Reading an Antibody Interface with a Microcystis DUF29 Protein

Our starting design is an antibody Fv that sits across helices and a connecting loop of a DUF29 family protein from Microcystis, touching it mainly through VH. All structures and binding effects here are computed, not measured.

The target: MQSRKLSFLIQLLSHLLLYAYWNHPYYLPHWTDEIDNFRLELSLLFRSQVIYNHALERFGYCYQKALGKASRKSGLTLPVDCPWTIEKILDEDSLPG

The starting design: VH: QVQLVQSGAEVKKPGASVKVSCKASGYTSKNFFMNWMRQAPGQGLEWMGWIINVKDTTTYADKFQGRVTFTLDTSISTAYMELSRLRSDDTAVYYCARVRYIYEDDYAVLDIWGQGTLVTVSS VL: DVVMTQSPLSLPVTLGQPASISCRSSQSVVDPIGKTLLHWYLQKPGQSPQLLIYLVSKRFSGVPDRFSGSGSGTDFTLKISRVEAEDVGVYYCMQLSEQGVTFGQGTKLEIK

In silico complex, binder last:
Amino acid sequence: MQSRKLSFLIQLLSHLLLYAYWNHPYYLPHWTDEIDNFRLELSLLFRSQVIYNHALERFGYCYQKALGKASRKSGLTLPVDCPWTIEKILDEDSLPG
Amino acid sequence: QVQLVQSGAEVKKPGASVKVSCKASGYTSKNFFMNWMRQAPGQGLEWMGWIINVKDTTTYADKFQGRVTFTLDTSISTAYMELSRLRSDDTAVYYCARVRYIYEDDYAVLDIWGQGTLVTVSS
Amino acid sequence: DVVMTQSPLSLPVTLGQPASISCRSSQSVVDPIGKTLLHWYLQKPGQSPQLLIYLVSKRFSGVPDRFSGSGSGTDFTLKISRVEAEDVGVYYCMQLSEQGVTFGQGTKLEIK
């Protein structure tokens, strides 16, 4: 199993959580750049339907890992359940508010 | 290399305005986080505020609120600081400084500063 | 607002001798995950400020190892183990938070 696709998804979710909930003005430009980079990488990998379907199957796992990373980094209590769909997080024109 | 190049020195009369430019060259400027500082002759550094093109977050230090405006033109990688209703005690060197992210420490610092722009306000 | 207070404001030093600069913040500069947001800059004569030390004790790239930073809470120190002629200038401590930037008053280091 390609662990690289799950790693990119975990990192994308982690950065989206930081962007949305920590909202630290000093780090926002960096997080936006990383979100763009991870979305690009995932768009290339998800040209394969098999890879995309596996990411869907593992989405809950990826969110829990991202939640752990973002919580440790920010010190914040973050949503237990993912507030976004996989389609929403991959939308290059969408940043949470 | 990444550099910040500021516009040239200015001489102004009291009551006028000045607009200082700060152009980033080298690498990406899609996301701008620019700080402005000034330094009066023989004095310390004074933060004026920052502008970020993400989430429209601009902050002016209380002392400059109402007299300073920061703008960005991301198409030419240039930040601007405009200070109005100039007084003689606004005579200073004005600096821009850009944030750099340090991956090893997961932290961002002000590591790149422009060369400074002397603004002289004299009656 | 956070106030940064440096001492001494003037520091004449004999070449080759150590130097020490103190910085005190009026309130904690620790972020929620425990990072202490305290940094040191040097402004050499006629130049823009340059970063020396970030996050209390981390030397920025290219900074000689004779520079070291320490401290915790609200009390911080920059040390130069052996002052060289190129170290002349004004040293600033600086805090950087999500609310803004505050500099100390500066410490002018001179060779006596």

Numbering runs sequentially along each chain. The first two VH loops lie against target Y19, P25, L28 and P29, the third runs past target Y26 and Y27, and VL reaches target H24 and K73. The best design so far is our template.

VH N31 hydrogen-bonds to target D33, VH K55 to target N23 and the Y19 backbone, and VH Y103 to target E34. Might VH N31->Y + K55->V + Y103->T be expected to bind more poorly? Yes, poorer binding is expected. No reliable pose emerges. Losing those bonds is a plausible cause, but we cannot blame any one substitution.

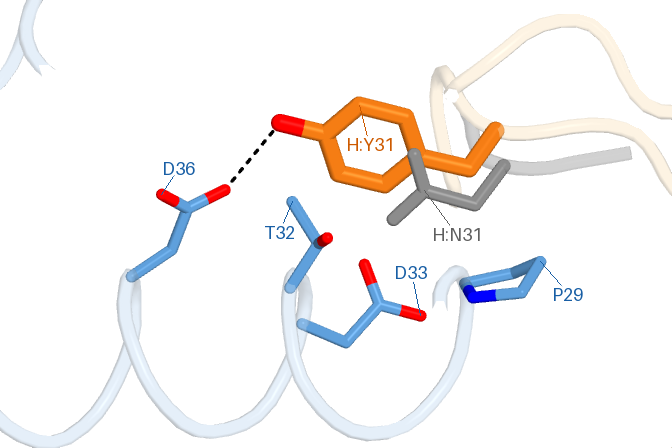
VH N31->Y, with the old side chain gray, the new one orange, and target P29, T32, D33 and D36 blue. Only one of the repeated predictions is pictured each time, with dashes for its possible hydrogen bonds; the discussion ignores those that don't recur across predictions.

VH Y107 rests on target Y26 and Y27. If VH Y107->W were made, would you call the result a stronger or weaker binder? Neither; it is predicted to be comparable, so the template stays. The tryptophan finds no lasting contact, but VL D31 gains a hydrogen bond to target Y27, perhaps compensating.

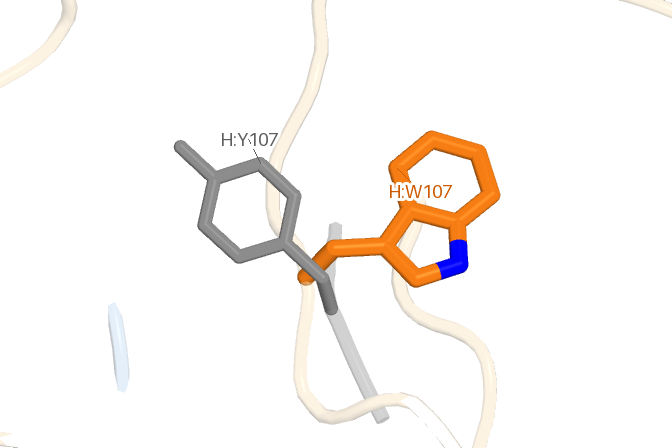
VH Y107->W, with the old binder laid onto the new pose.

VH K30 forms a salt bridge with target D36, VH N31 bonds to target D33, and the VH L110 backbone bonds to target Y26. Is VH K30->H + N31->L + L110->F worse at binding than the template? Yes, it is predicted to be worse. Its placement is uncertain; lost polar partners or crowding by phenylalanine could be responsible.

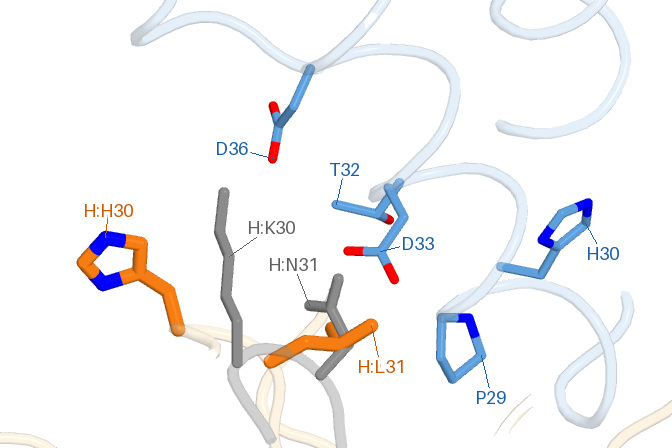
VH K30->H + N31->L beside target P29, H30, T32, D33 and D36.

VH V54 and K55 both lean on target Y19 and L28, and the VH V109 backbone bonds to target Y26. Might VH V54->T + K55->R + V109->E bind more poorly? Yes, poorer binding is expected. Without a dependable pose, we can only suspect that added polarity and bulk suit these largely nonpolar surfaces badly.

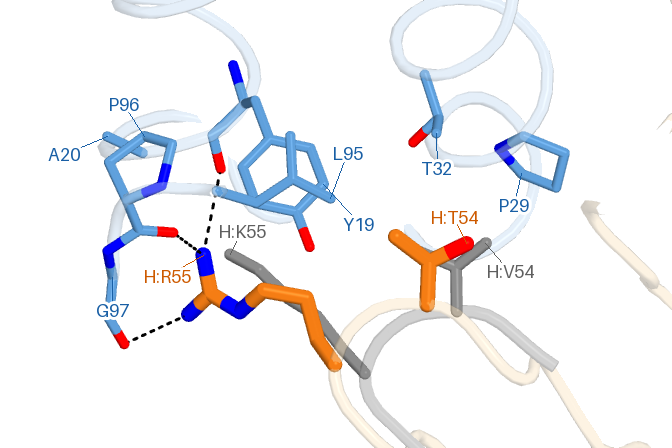
VH V54->T + K55->R with nearby target residues, including Y19, A20 and P29.

VH V99 touches target Y26. Would VH V99->T give a stronger or weaker binder? Neither; modelled binding is comparable. Threonine keeps valine's branched shape but loses steady contact, suggesting that this contact contributes little.

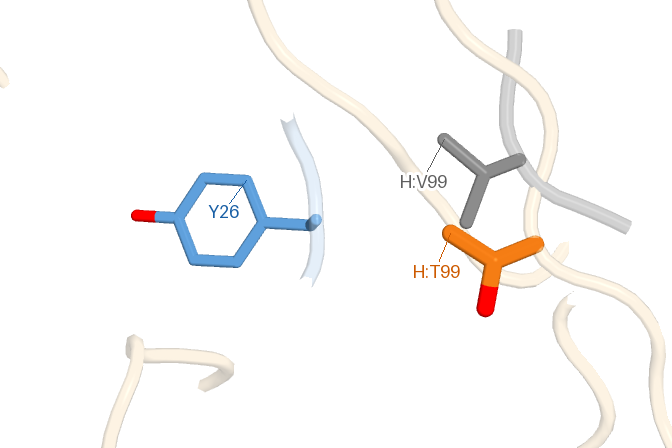
VH V99->T beside target Y26.

VH T57 only grazes target P25. Is the VH T57->L candidate worse at binding than the template? No, it is predicted to be equivalent. Leucine settles against the proline, but the VH A108 and V109 backbones lose their bonds to target Y26, possibly cancelling the gain.

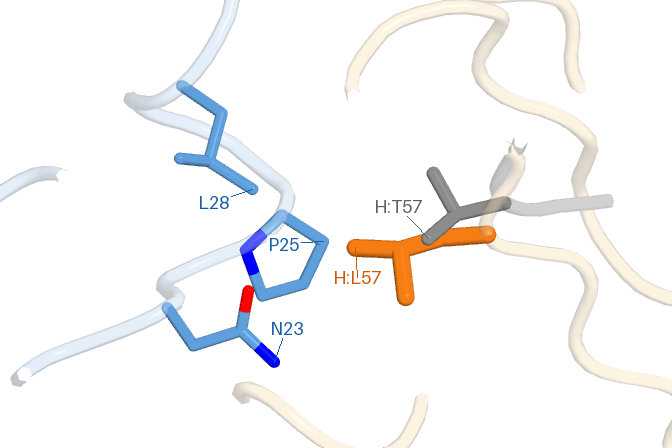
VH T57->L beside target N23, P25 and L28.

VH L110 and VL L96 meet target Y26, while VL I33 lies against target K73 and S74. Might VH L110->I + VL I33->R + VL L96->M bind more poorly? No; predicted binding is similar, and the starting design remains our template. Arginine hydrogen-bonds to target Y27 and methionine still touches target Y26, but backbone bonds to Y26 disappear. This looks like an even trade.

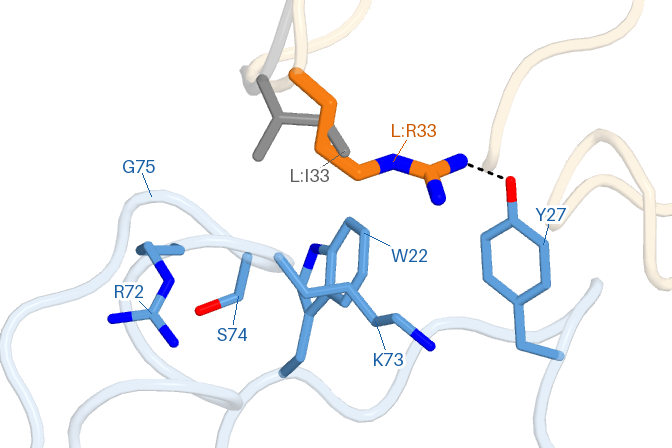
VL I33->R with nearby target residues, including W22, Y27 and K73.

VH I52 covers target P25 and P29, and VL I33 again starts beside target K73. If VH I52->D + VL I33->E were made, would you expect a stronger or weaker binder? Stronger, by prediction, and this candidate becomes the template. The glutamate forms a salt bridge with target K73, while the aspartate merely brushes target P25 and L28, and VH K30 loses its salt bridge. Pairing a negative charge with the target lysine is an attractive explanation, though neither substitution is tested alone.

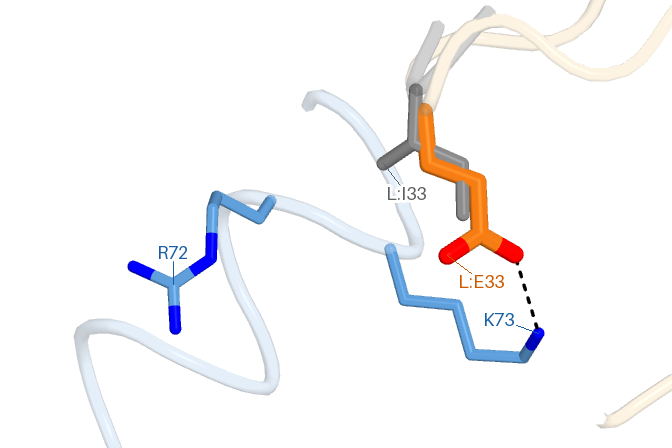
VL I33->E beside target R72 and K73, with the old binder laid onto the new pose.

In this template VH T57 has no lasting contact, while VH A108 and L110 bond to target Y26 through their backbones. Is VH T57->Q + A108->V + L110->I worse at binding? No, it is predicted to be better, and all three carry forward. Glutamine hydrogen-bonds to target N23, valine lies against target Y26 and Y27, and isoleucine against Y26. Branched side chains may fit the aromatic rings well enough to outweigh the lost backbone bonds, but glutamine may share the credit.

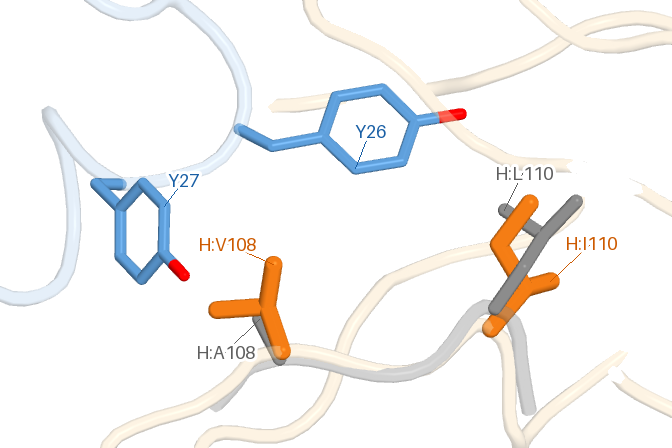
VH A108->V + L110->I beside target Y26 and Y27.

VH K30 now hardly reaches target D36, whereas VH V54 nestles among target Y19, L28 and P29. Would you call VH K30->L + V54->H a stronger or weaker binder? Much weaker, according to the prediction. It cannot be placed reliably. A polar ring may fit poorly in valine's niche, although the lysine substitution could also matter.

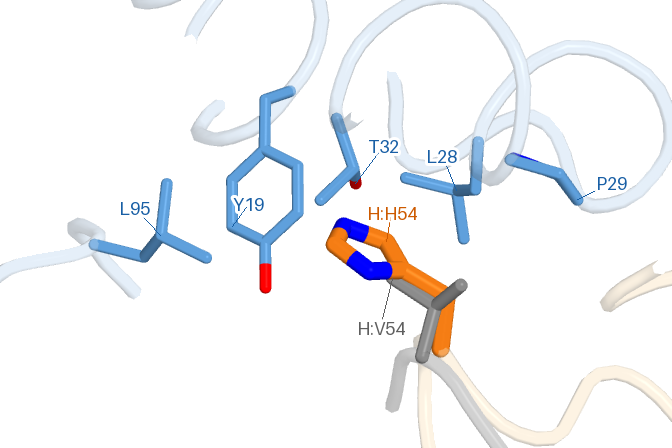
VH V54->H laid onto the earlier design's pose, with target Y19, L28, P29, T32 and L95.

VH K55 stretches along target Y19, N23 and L28, hydrogen-bonding to N23 and the Y19 backbone. Might VH K55->I bind more poorly? Yes, far poorer binding is expected. No trustworthy pose results, but here a single substitution is responsible. Lysine probably supplies both reach and a hydrogen-bonding tip, which isoleucine lacks. The earlier valine and arginine candidates are consistent with a specific need for lysine.

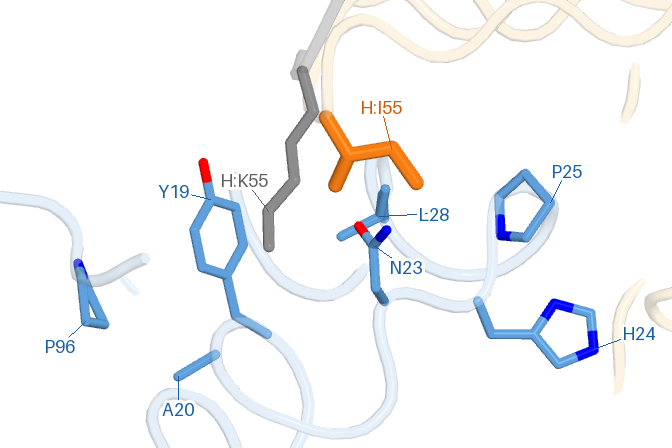
VH K55->I laid onto the earlier design's pose, with target residues including Y19, N23 and L28.

VH V54 sits against target Y19, L28 and P29, and VH I110 against target Y26. Is VH V54->I + I110->L worse at binding than the template? Yes, it is predicted to be far worse, with its pose unresolved. Since earlier templates carry that leucine, the extra carbon at VH 54 is suspect, but losing the isoleucine's packing at VH 110 may also hurt.

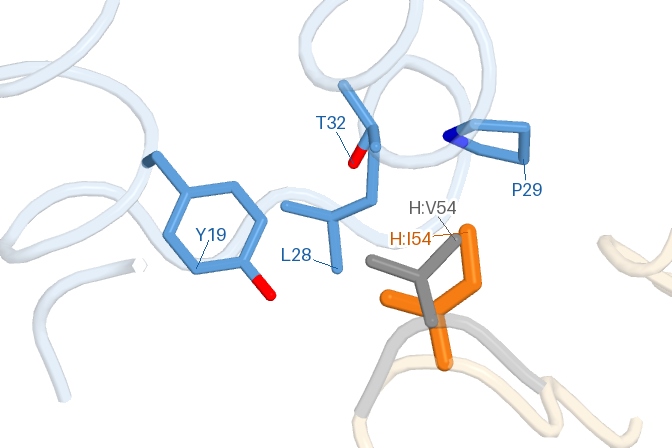
VH V54->I beside target Y19, L28, P29 and T32.

VL G100 makes no consistent contact with the target. Would VL G100->R give a stronger or weaker binder? Stronger, as modelled, and it becomes the template. Arginine makes no consistent contact either, so the gain has no direct explanation. Neighboring VL Q99 now rests on target H24 and P25, hinting at a shift in the VL loop.

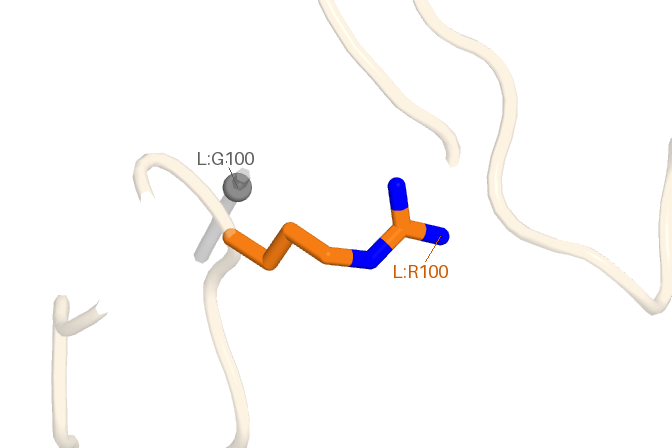
VL G100->R, with no target residue close enough to be drawn.

VH N31 touches target P29 and T32, VH F33 target P25 and Y26, and VL Q99 target H24 and P25. Might VH N31->H + VH F33->L + VL Q99->A bind more poorly? No; similar binding is expected, and the template stays. Histidine adds a hydrogen bond to target D33, leucine keeps phenylalanine's partners, and alanine meets target P25 and Y26. Largely preserved packing may explain the tie.

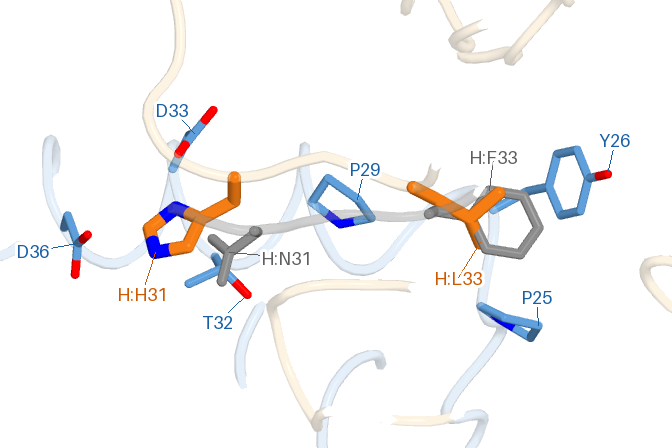
VH N31->H + F33->L with nearby target residues, including P25, Y26, P29 and D33.

Starting from those same contacts, is VH N31->K + F33->L worse at binding than the template? No, it is predicted to be equivalent. Lysine touches only target P29, while leucine again covers target P25 and Y26, suggesting that an aromatic ring is optional there.

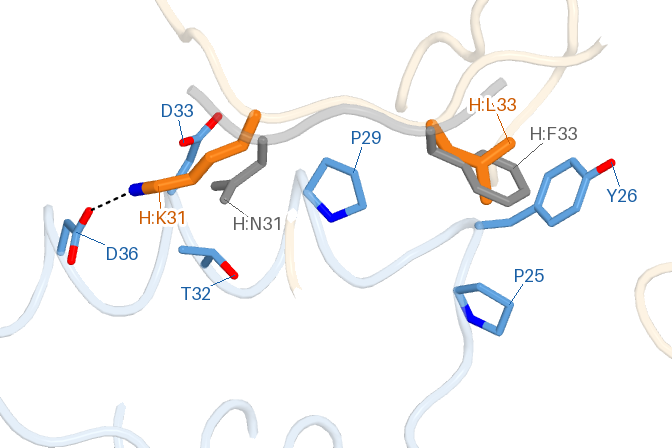
VH N31->K + F33->L with nearby target residues, including P25, Y26, P29 and T32.

With VH N31 resting on target P29 and T32, would VH N31->K alone give a stronger or weaker binder? Neither; computed binding is comparable, and the template is unchanged. Lysine keeps both contacts and adds a salt bridge to target D33. Perhaps the cost of shedding water offsets the attraction.

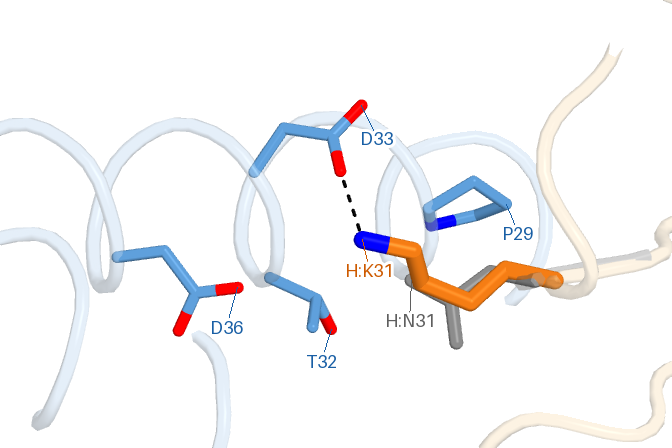
VH N31->K beside target P29, T32, D33 and D36.

The best design overall carries VH I52->D + T57->Q + A108->V + L110->I and VL I33->E + G100->R. It is predicted to bind far better than the start, with a confidently modelled interface.

Its sequence: VH: QVQLVQSGAEVKKPGASVKVSCKASGYTSKNFFMNWMRQAPGQGLEWMGWIDNVKDQTTYADKFQGRVTFTLDTSISTAYMELSRLRSDDTAVYYCARVRYIYEDDYVVIDIWGQGTLVTVSS VL: DVVMTQSPLSLPVTLGQPASISCRSSQSVVDPEGKTLLHWYLQKPGQSPQLLIYLVSKRFSGVPDRFSGSGSGTDFTLKISRVEAEDVGVYYCMQLSEQRVTFGQGTKLEIK

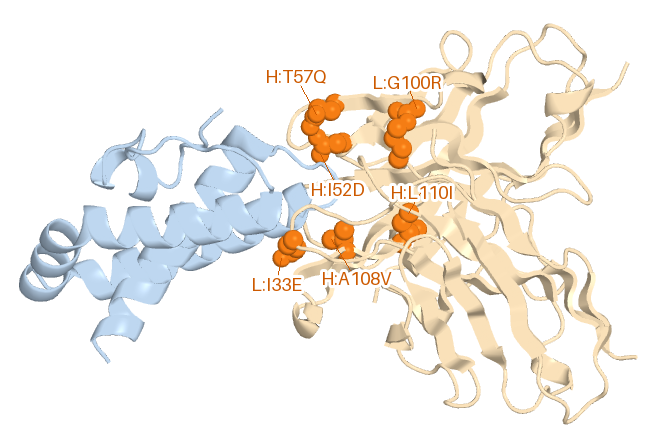
The whole final complex, with the target pale blue, the binder pale orange, and side chains that differ from the start as orange spheres.

So what does this target want? The predictions favor nonpolar packing around target P25, Y26 and Y27, supplied by VH F33, W50, V108 and I110 and VL L96, with VH Y101 and Y103 against target H30. They favor acidic side chains at VL 33 and VH 106 facing target K73, and a hydrogen-bonding glutamine at VH 57 facing target N23. Aspartate at VH 52 belongs to the favored set too, though these gains all come from grouped substitutions. Arginine at VL 100 helps on its own, apparently indirectly.

The predictions also favor keeping the long, charged VH K55 and the small, nonpolar VH V54 against target Y19 and L28. Avoid replacing either, since every candidate that does so is predicted to bind worse. Be wary of bulky hydrophobic residues at VH 31, which appear only in losing combinations, and expect little from an extra polar bond there.